Biochemist: A proline on the target, a nuclear transport factor 2 family protein from Comamonadaceae, lies where the first and third helices of a 69-residue minibinder both reach its surface.

The target sequence: MSAVVQRYVAALNASDLEGIVALYAADATVEDPVGSEPKRGLETIRAFYAKALQLPLRVELQGEVRAVANEAAFAFTVSFEHQGRRTTIAPIDHFRFDAEGKIVSMRALFGPQNMHEL

The starting binder: SKDDEIAAFLAQQMINMLAEPVAQAPDDESGRQRKDLYRRGKKADREGDPQLALALLREAHPRVRRALQ

Predicted starting complex, target first:
Amino acid sequence: MSAVVQRYVAALNASDLEGIVALYAADATVEDPVGSEPKRGLETIRAFYAKALQLPLRVELQGEVRAVANEAAFAFTVSFEHQGRRTTIAPIDHFRFDAEGKIVSMRALFGPQNMHEL
Amino acid sequence: SKDDEIAAFLAQQMINMLAEPVAQAPDDESGRQRKDLYRRGKKADREGDPQLALALLREAHPRVRRALQ
């Protein structure tokens, strides 16, 4: 489970879209942020990450990955620059895994207090 | 354009992130202004003006002012 988190972070930093998609189960959901309409299935998930990767992202894990049973949660930062503004978001992501170790559910927890623009 | 596509993505993320905080905004002038900005930002996004949408949503975001302090 922690290896999947490390691969997820590395793929984001490398703008490796197919590397991200390969981590997901075929019927997986992505809720980013929590409360939004879930993205369901690999085609919708691919489209979501393709949009996110239009800017180079700097992703850094913050502290230890929490992994138990078939779930993992981790804190991290994502930083990027757009139109002369630097933005940093500090979410906590939650992954639930299937028996094959694929992500079946991703939920990103963040609100306005976790987003800074300069 | 690519810049417009990036703005549209960021606007959608802000729409989603701000939905509950705006709904819970107090019923005073500041809260009504934030609700108005959010509504107008969503409208601009629906109408295919992502730069206007992002600008309005940034005005509705409370942490923009803290970044300047």
């Amino acid at each position: 489970m922690s290896a999947v988190v490390q691969r997820y972070v590395a793929a984001l930093n490398a703008s490796d879209l197919e590397g991200i998609v390969a981590l997901y189960a075929a019927d997986a959901t992505v809720e980013d942020p929590v409360g939004s309409e879930p993205k369901r299935g690999l085609e919708t998930i691919r489209a979501f990450y393709a949009k996110a990767l239009q800017l180079p992202l700097r992703v850094e894990l913050q502290g230890e990955v929490r992994a138990v049973a078939n779930e993992a949660a981790f804190a991290f930062t994502v930083s990027f620059e757009h139109q002369g503004r630097r933005t940093t978001i500090a979410p906590i992501d939650h992954f639930r895994f299937d028996a094959e170790g694929k992500i079946v559910s991703m939920r990103a927890l963040f609100g306005p207090q976790n987003m800074h623009e300069l | 354009s690519k810049d417009d596509e990036i703005a549209a993505f960021l606007a959608q993320q802000m729409i989603n992130m701000l939905a509950e905080p705006v709904a819970q905004a107090p019923d005073d002038e500041s809260g009504r202004q934030r609700k108005d900005l959010y509504r107008r930002g969503k409208k601009a996004d629906r109408e295919g003006d992502p730069q206007l949408a992002l600008a309005l949503l940034r005005e509705a975001h409370p942490r923009v002012r803290r970044a300047l302090q």

Structural biologist: That is target Pro112. The structures and effects here are all computational, so each verdict comes from a prediction rather than an assay. Each step alters the best design so far, the template.

Biochemist: Are Asp3Asn and Arg63Gln in the binder tolerated together without loss of affinity?

Structural biologist: Yes, predicted affinity is about unchanged, and the template stays. In helix 1, Asp3 hydrogen bonds to target His82 and Gln83, while Asn3 only grazes them. In helix 3, Gln63 loosens the contact Arg63 makes with target Gln113. Neither original interaction seems essential.

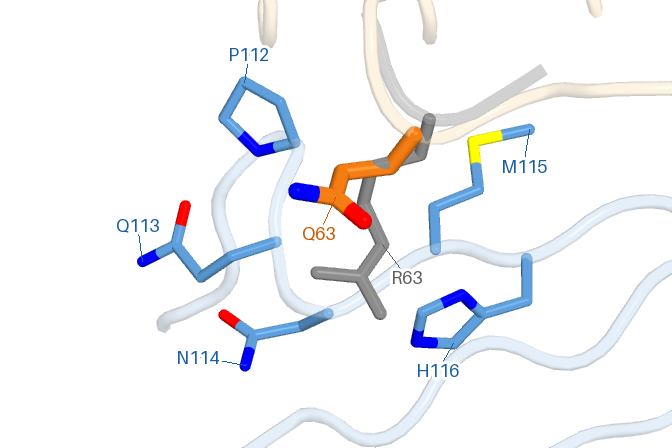
Arg63Gln beside target Pro112 to His116, with the old side chain gray, the new one orange and target residues blue. Each close-up shows one of several predicted models, with close polar atoms joined by dashes; the text follows the consensus of the predictions, so the two can differ.

Biochemist: Weaker or stronger: the binder with Asn16Asp?

Structural biologist: Stronger in the prediction, and it becomes the template. Both side chains rest against Pro33 and Ser36 in a target loop. The substitution adds negative charge at nearly the same size, but the contacts don't reveal why that helps.

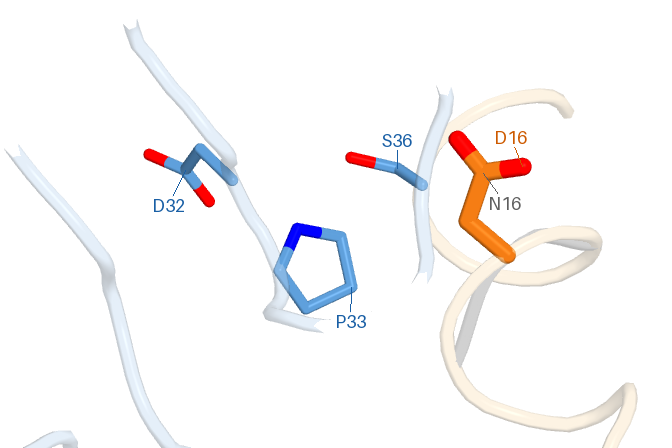
Asn16Asp beside target Asp32, Pro33 and Ser36.

Biochemist: Give a verdict on Arg66Lys: tighter, looser, or the same binding?

Structural biologist: About the same, as modelled, so Arg66 stays. This helix 3 position keeps its positive charge, and neither side chain makes lasting contact with the target.

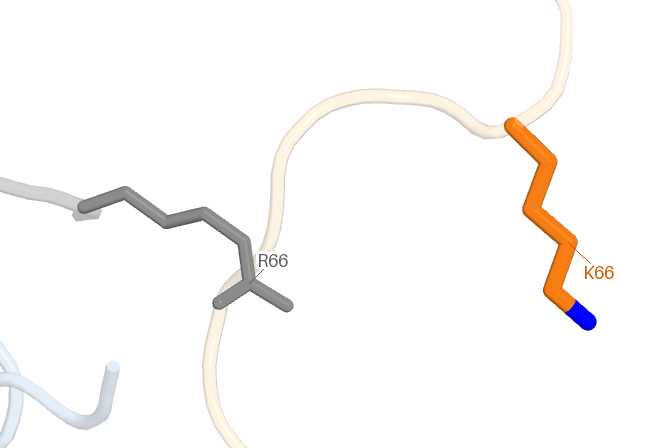
Arg66Lys, with the old binder laid onto the new pose and no target residue near enough to draw.

Biochemist: How does the Glu5His variant bind compared with the template?

Structural biologist: It is predicted to bind much as the template does, and isn't kept. Either residue only brushes target Gln54, which suggests the charge here matters little.

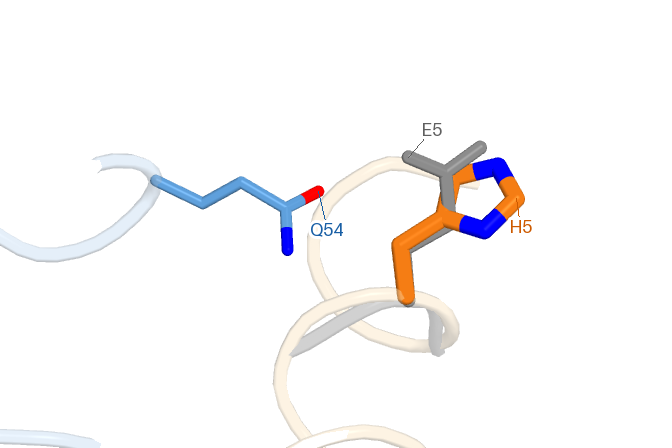
Glu5His near target Gln54.

Biochemist: Are Ile6Gln and Phe9Ala tolerated together?

Structural biologist: No, much predicted affinity is lost. In the template, Ile6 lies against target Gln54, Leu55 and His82, and Phe9 against target Phe48, Lys51 and Ala52. Gln6 gains a hydrogen bond to the Gln54 backbone, but Ala9, touching Lys51 and Leu55, no longer reaches Phe48 or Ala52. Binder Gln13 also loses its hydrogen bond to target Asp32. Reduced hydrophobic burial is the likely cost, though it can't be assigned to either substitution alone.

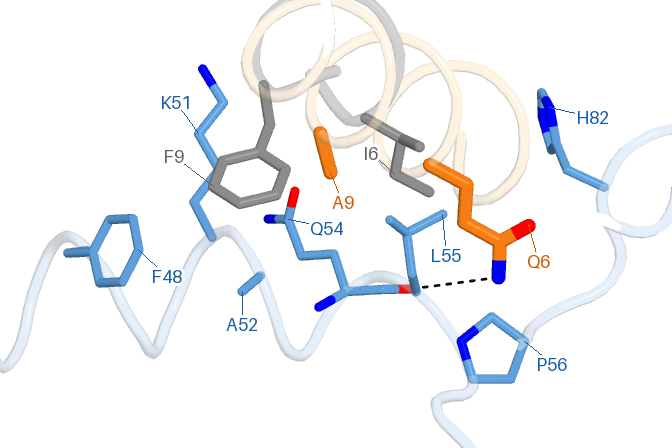
Ile6Gln and Phe9Ala among target Phe48, Lys51, Ala52, Gln54, Leu55 and His82.

Biochemist: Is the binder weaker or stronger with Glu5Asp?

Structural biologist: Neither, by prediction, so the template stands. The shorter acid skims target Gln54 just as glutamate does, fitting a position at the rim of the interface.

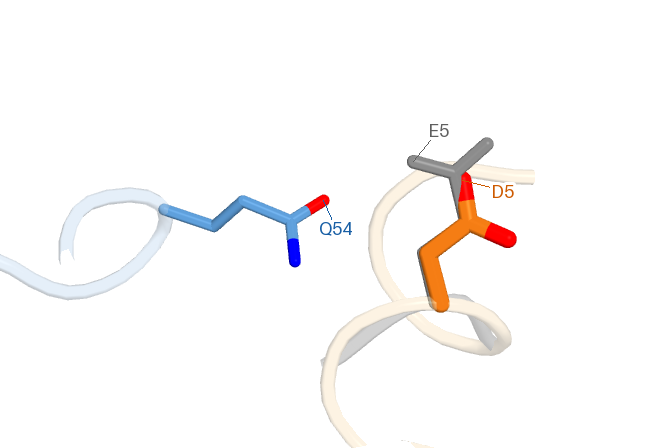
Glu5Asp near target Gln54.

Biochemist: What is the verdict on Lys2Gln with Gln13Val: tighter, looser, or the same?

Structural biologist: Computed binding is about the same, and neither is adopted. Position 2 has only a glancing contact with target Gln54 either way. Val13 gives up the hydrogen bond to target Asp32 and leans on target Phe110 instead, so a nonpolar contact may compensate for a polar one.

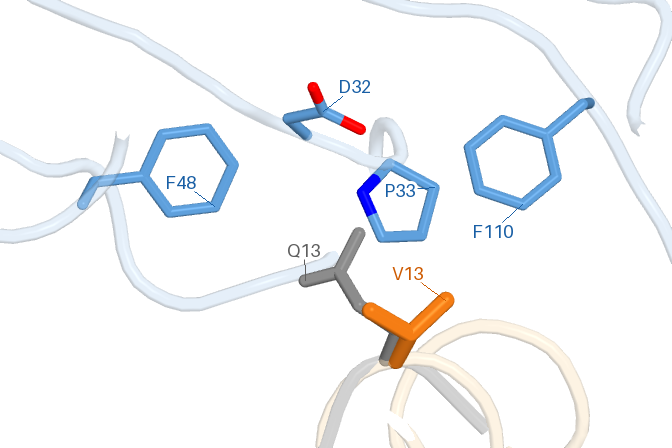
Gln13Val among target Asp32, Pro33, Phe48 and Phe110.

Biochemist: Describe how the Asp16Leu variant binds relative to the template.

Structural biologist: It is predicted to bind more weakly. Leucine still meets target Pro33 and Ser36, so the partners are unchanged. My inference is that this loop suits a small polar group better than a bulkier hydrocarbon.

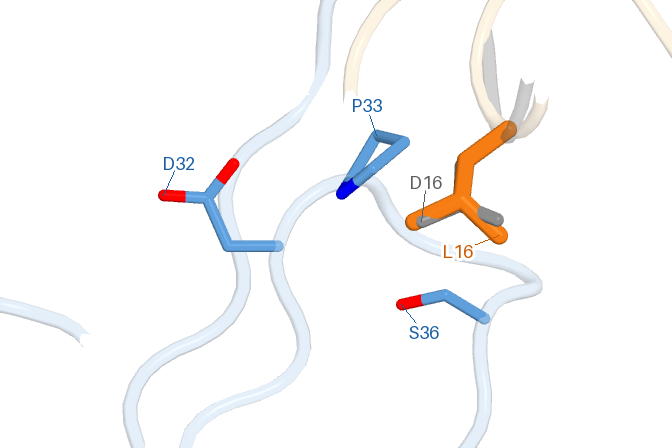
Asp16Leu beside target Asp32, Pro33 and Ser36.

Biochemist: Is Asp16Met tolerated without loss of affinity?

Structural biologist: No, predicted affinity falls sharply, and Asp16 stays. Methionine also sits against target Pro33 and Ser36. That fits the same preference for short, polar side chains, although the contacts don't explain why it costs more than leucine.

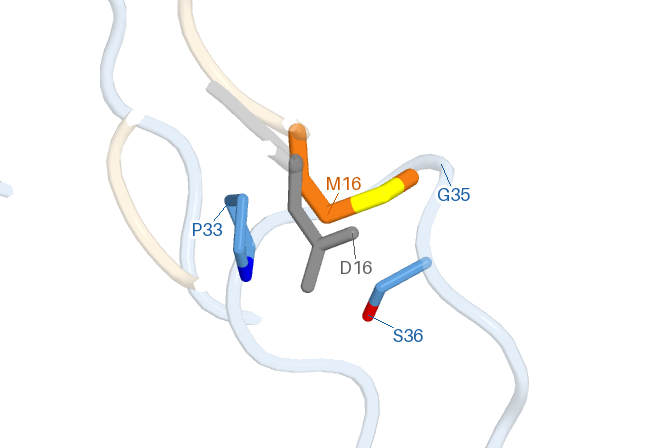
Asp16Met beside target Pro33, Gly35 and Ser36.

Biochemist: Weaker or stronger with Met17Phe?

Structural biologist: Far weaker, as modelled. Met17 nestles against target Phe110, Gly111, Pro112 and Met115. Phenylalanine keeps those neighbours and adds target Pro33, but binder Gln13 loses its hydrogen bond to target Asp32. The rigid ring may shift the helix where flexible methionine can adapt.

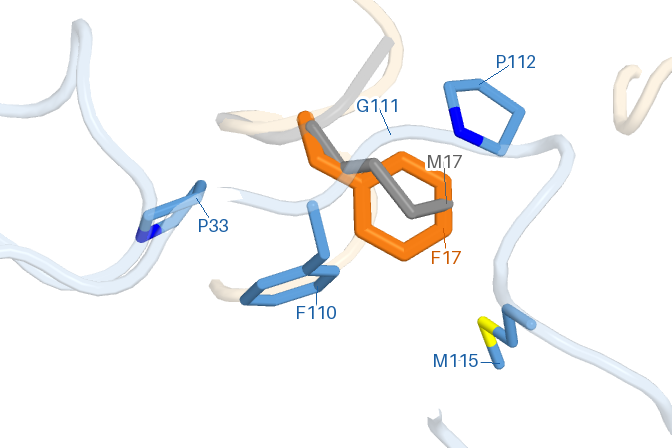
Met17Phe among target Pro33, Phe110, Gly111, Pro112 and Met115.

Biochemist: Give a verdict on Asp16Asn with Pro62Arg: tighter, looser, or the same?

Structural biologist: Tighter in the prediction, and this becomes the template. Asn16 still lies against target Pro33 and Ser36. Pro62 touches target Pro112, whereas Arg62 has no persistent partner on the target. Elsewhere, binder His61 gains contact with target Met115, binder Val64 with target Pro112, and binder Gln13 hydrogen bonds to the backbone of target Asp32.

Because position 16 reverts, this design differs from the start only by Pro62Arg, so that comparison isolates its benefit. Proline lacks the backbone amide hydrogen that a helix uses, and replacing it plausibly lets helix 3 settle better against the target.

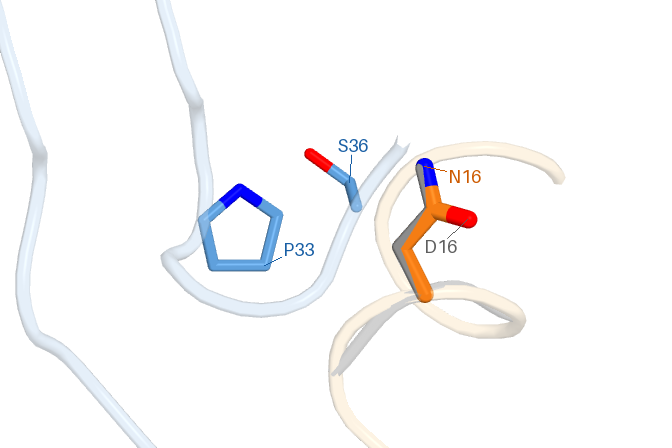
Asp16Asn beside target Pro33 and Ser36.

Biochemist: How does a variant with Met17Tyr and Arg65Met compare with that template?

Structural biologist: It is expected to bind more weakly. Tyr17 keeps methionine's partners, and Met65 adds target Gln113 to the Pro112 contact that Arg65 makes. However, binder Gln13 loses its bond to the target Asp32 backbone, and binder Met14 parts from target Met115. A ring at 17 may again fit poorly, but this step doesn't separate the substitutions.

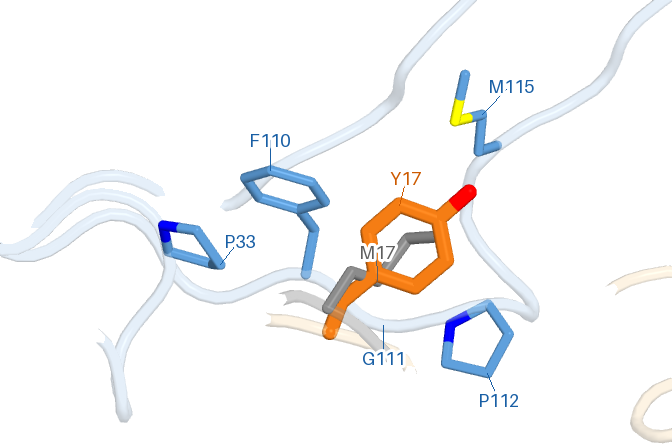
Met17Tyr among target Pro33, Phe110, Gly111, Pro112 and Met115.

Biochemist: Are Leu18Pro and Arg65Glu tolerated together?

Structural biologist: No, the predicted loss of affinity is large. Leu18 and Arg65 both rest on target Pro112. Pro18 hardly reaches it, Glu65 hydrogen bonds to target His116 instead, and binder Val64 loses its hold on Pro112 too. New hydrogen bonds from binder Arg58 to target His82 and Gln83 don't rescue the design. Proline may distort helix 1, though the charge reversal could also contribute.

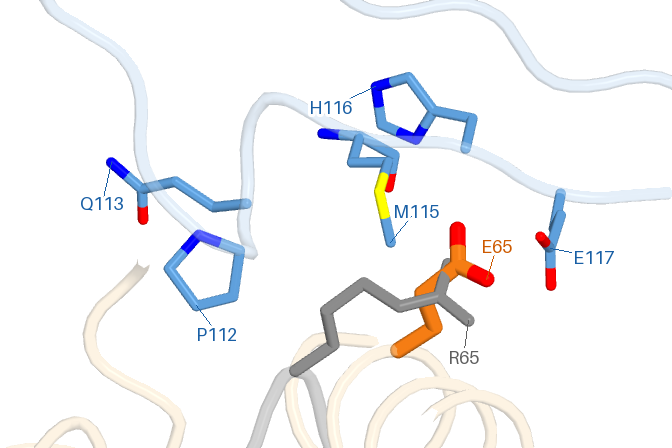
Arg65Glu near target Pro112, Gln113, Met115, His116 and Glu117.

Biochemist: Weaker or stronger: the binder with Asp3Pro and Val64Lys?

Structural biologist: Much weaker, by prediction. Pro3 loses the hydrogen bond to target His82 and the contact with Gln83, while Lys64 stays against target Pro112 as valine does. The first step gives up Asp3's hydrogen bonds without evident cost, so I suspect either proline's backbone constraint or a charge placed against a nonpolar ring.

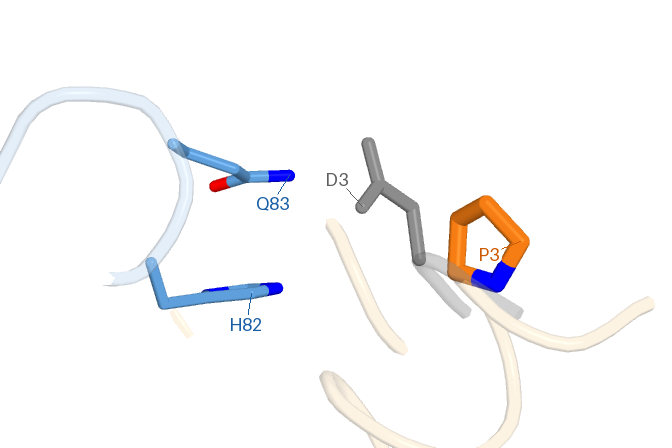
Asp3Pro beside target His82 and Gln83.

Biochemist: Tighter, looser, or the same with Arg58His?

Structural biologist: About the same in the model, so Arg58 stays. Arginine forms a salt bridge with target Glu117 but sits near the positive charge of target Arg85. Histidine touches both and hydrogen bonds to Arg85. Binder His61 gains a hydrogen bond to Glu117, while binder Asp3 loses its bond to target His82. The gains and losses may cancel.

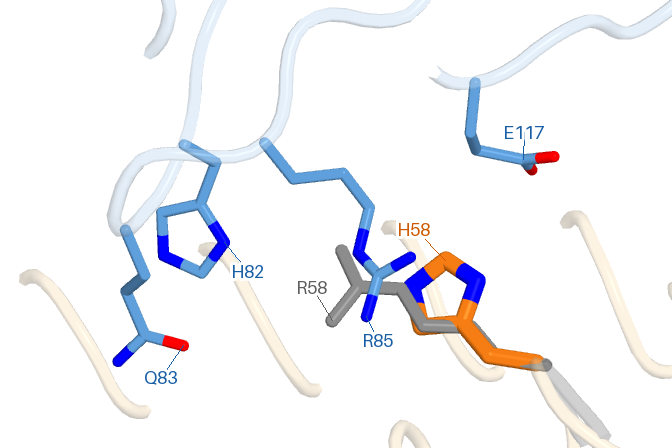
Arg58His among target His82, Gln83, Arg85 and Glu117.

Biochemist: Describe how the Val64Thr variant binds compared with the template.

Structural biologist: Its predicted binding is about equal, and the template stands. Threonine has valine's branched shape and also rests on target Pro112, so a hydroxyl seems acceptable at this size.

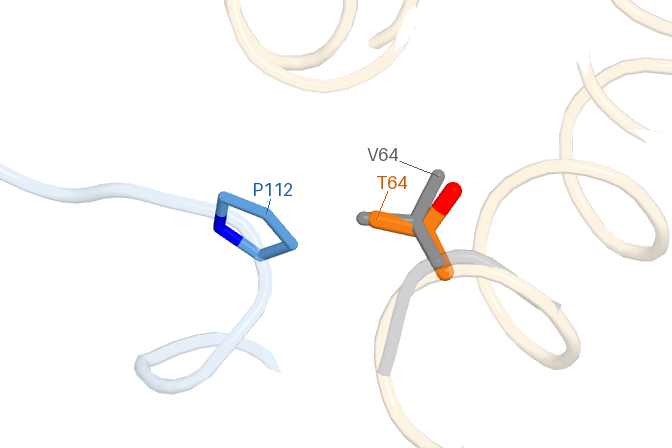
Val64Thr against target Pro112.

Biochemist: Which design is best overall?

Structural biologist: The one from the Asp16Asn and Pro62Arg step, predicted to bind far better than the start, with Pro62Arg as its only net substitution.

Its sequence: SKDDEIAAFLAQQMINMLAEPVAQAPDDESGRQRKDLYRRGKKADREGDPQLALALLREAHRRVRRALQ

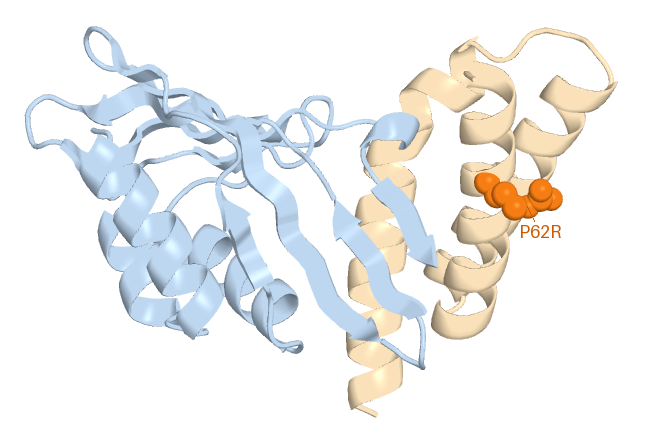
The whole final complex, with the target pale blue, the binder pale orange and the side chain changed by Pro62Arg as orange spheres.

Biochemist: What does this target want from a binder?

Structural biologist: The predictions favor a hydrophobic face on helix 1: Ile6 against target Leu55 and His82, Phe9 against target Phe48, flexible Met17 against target Phe110, Pro112 and Met115, and Leu18 on Pro112. The evidence for 6, 9 and 18 comes from paired substitutions. Binder Leu10 and Met14 extend that face but are never varied. Position 16 does best short and polar. Aspartate beats asparagine alongside Pro62 and is untested with Arg62.

In helix 3, they favor arginine over proline at 62, probably for the backbone's sake, with binder His61, Arg65 and a compact valine or threonine at 64 gathered around target Pro112. Binder positions 2, 5, 13, 58, 63 and 66 accept the substitutions tried. The predictions argue against leucine or methionine at 16, aromatic rings at 17, and stripping hydrophobic bulk from 6 and 9 together. Proline at 3 or 18, lysine at 64 and glutamate at 65 are also best avoided, though each is seen only in a pair.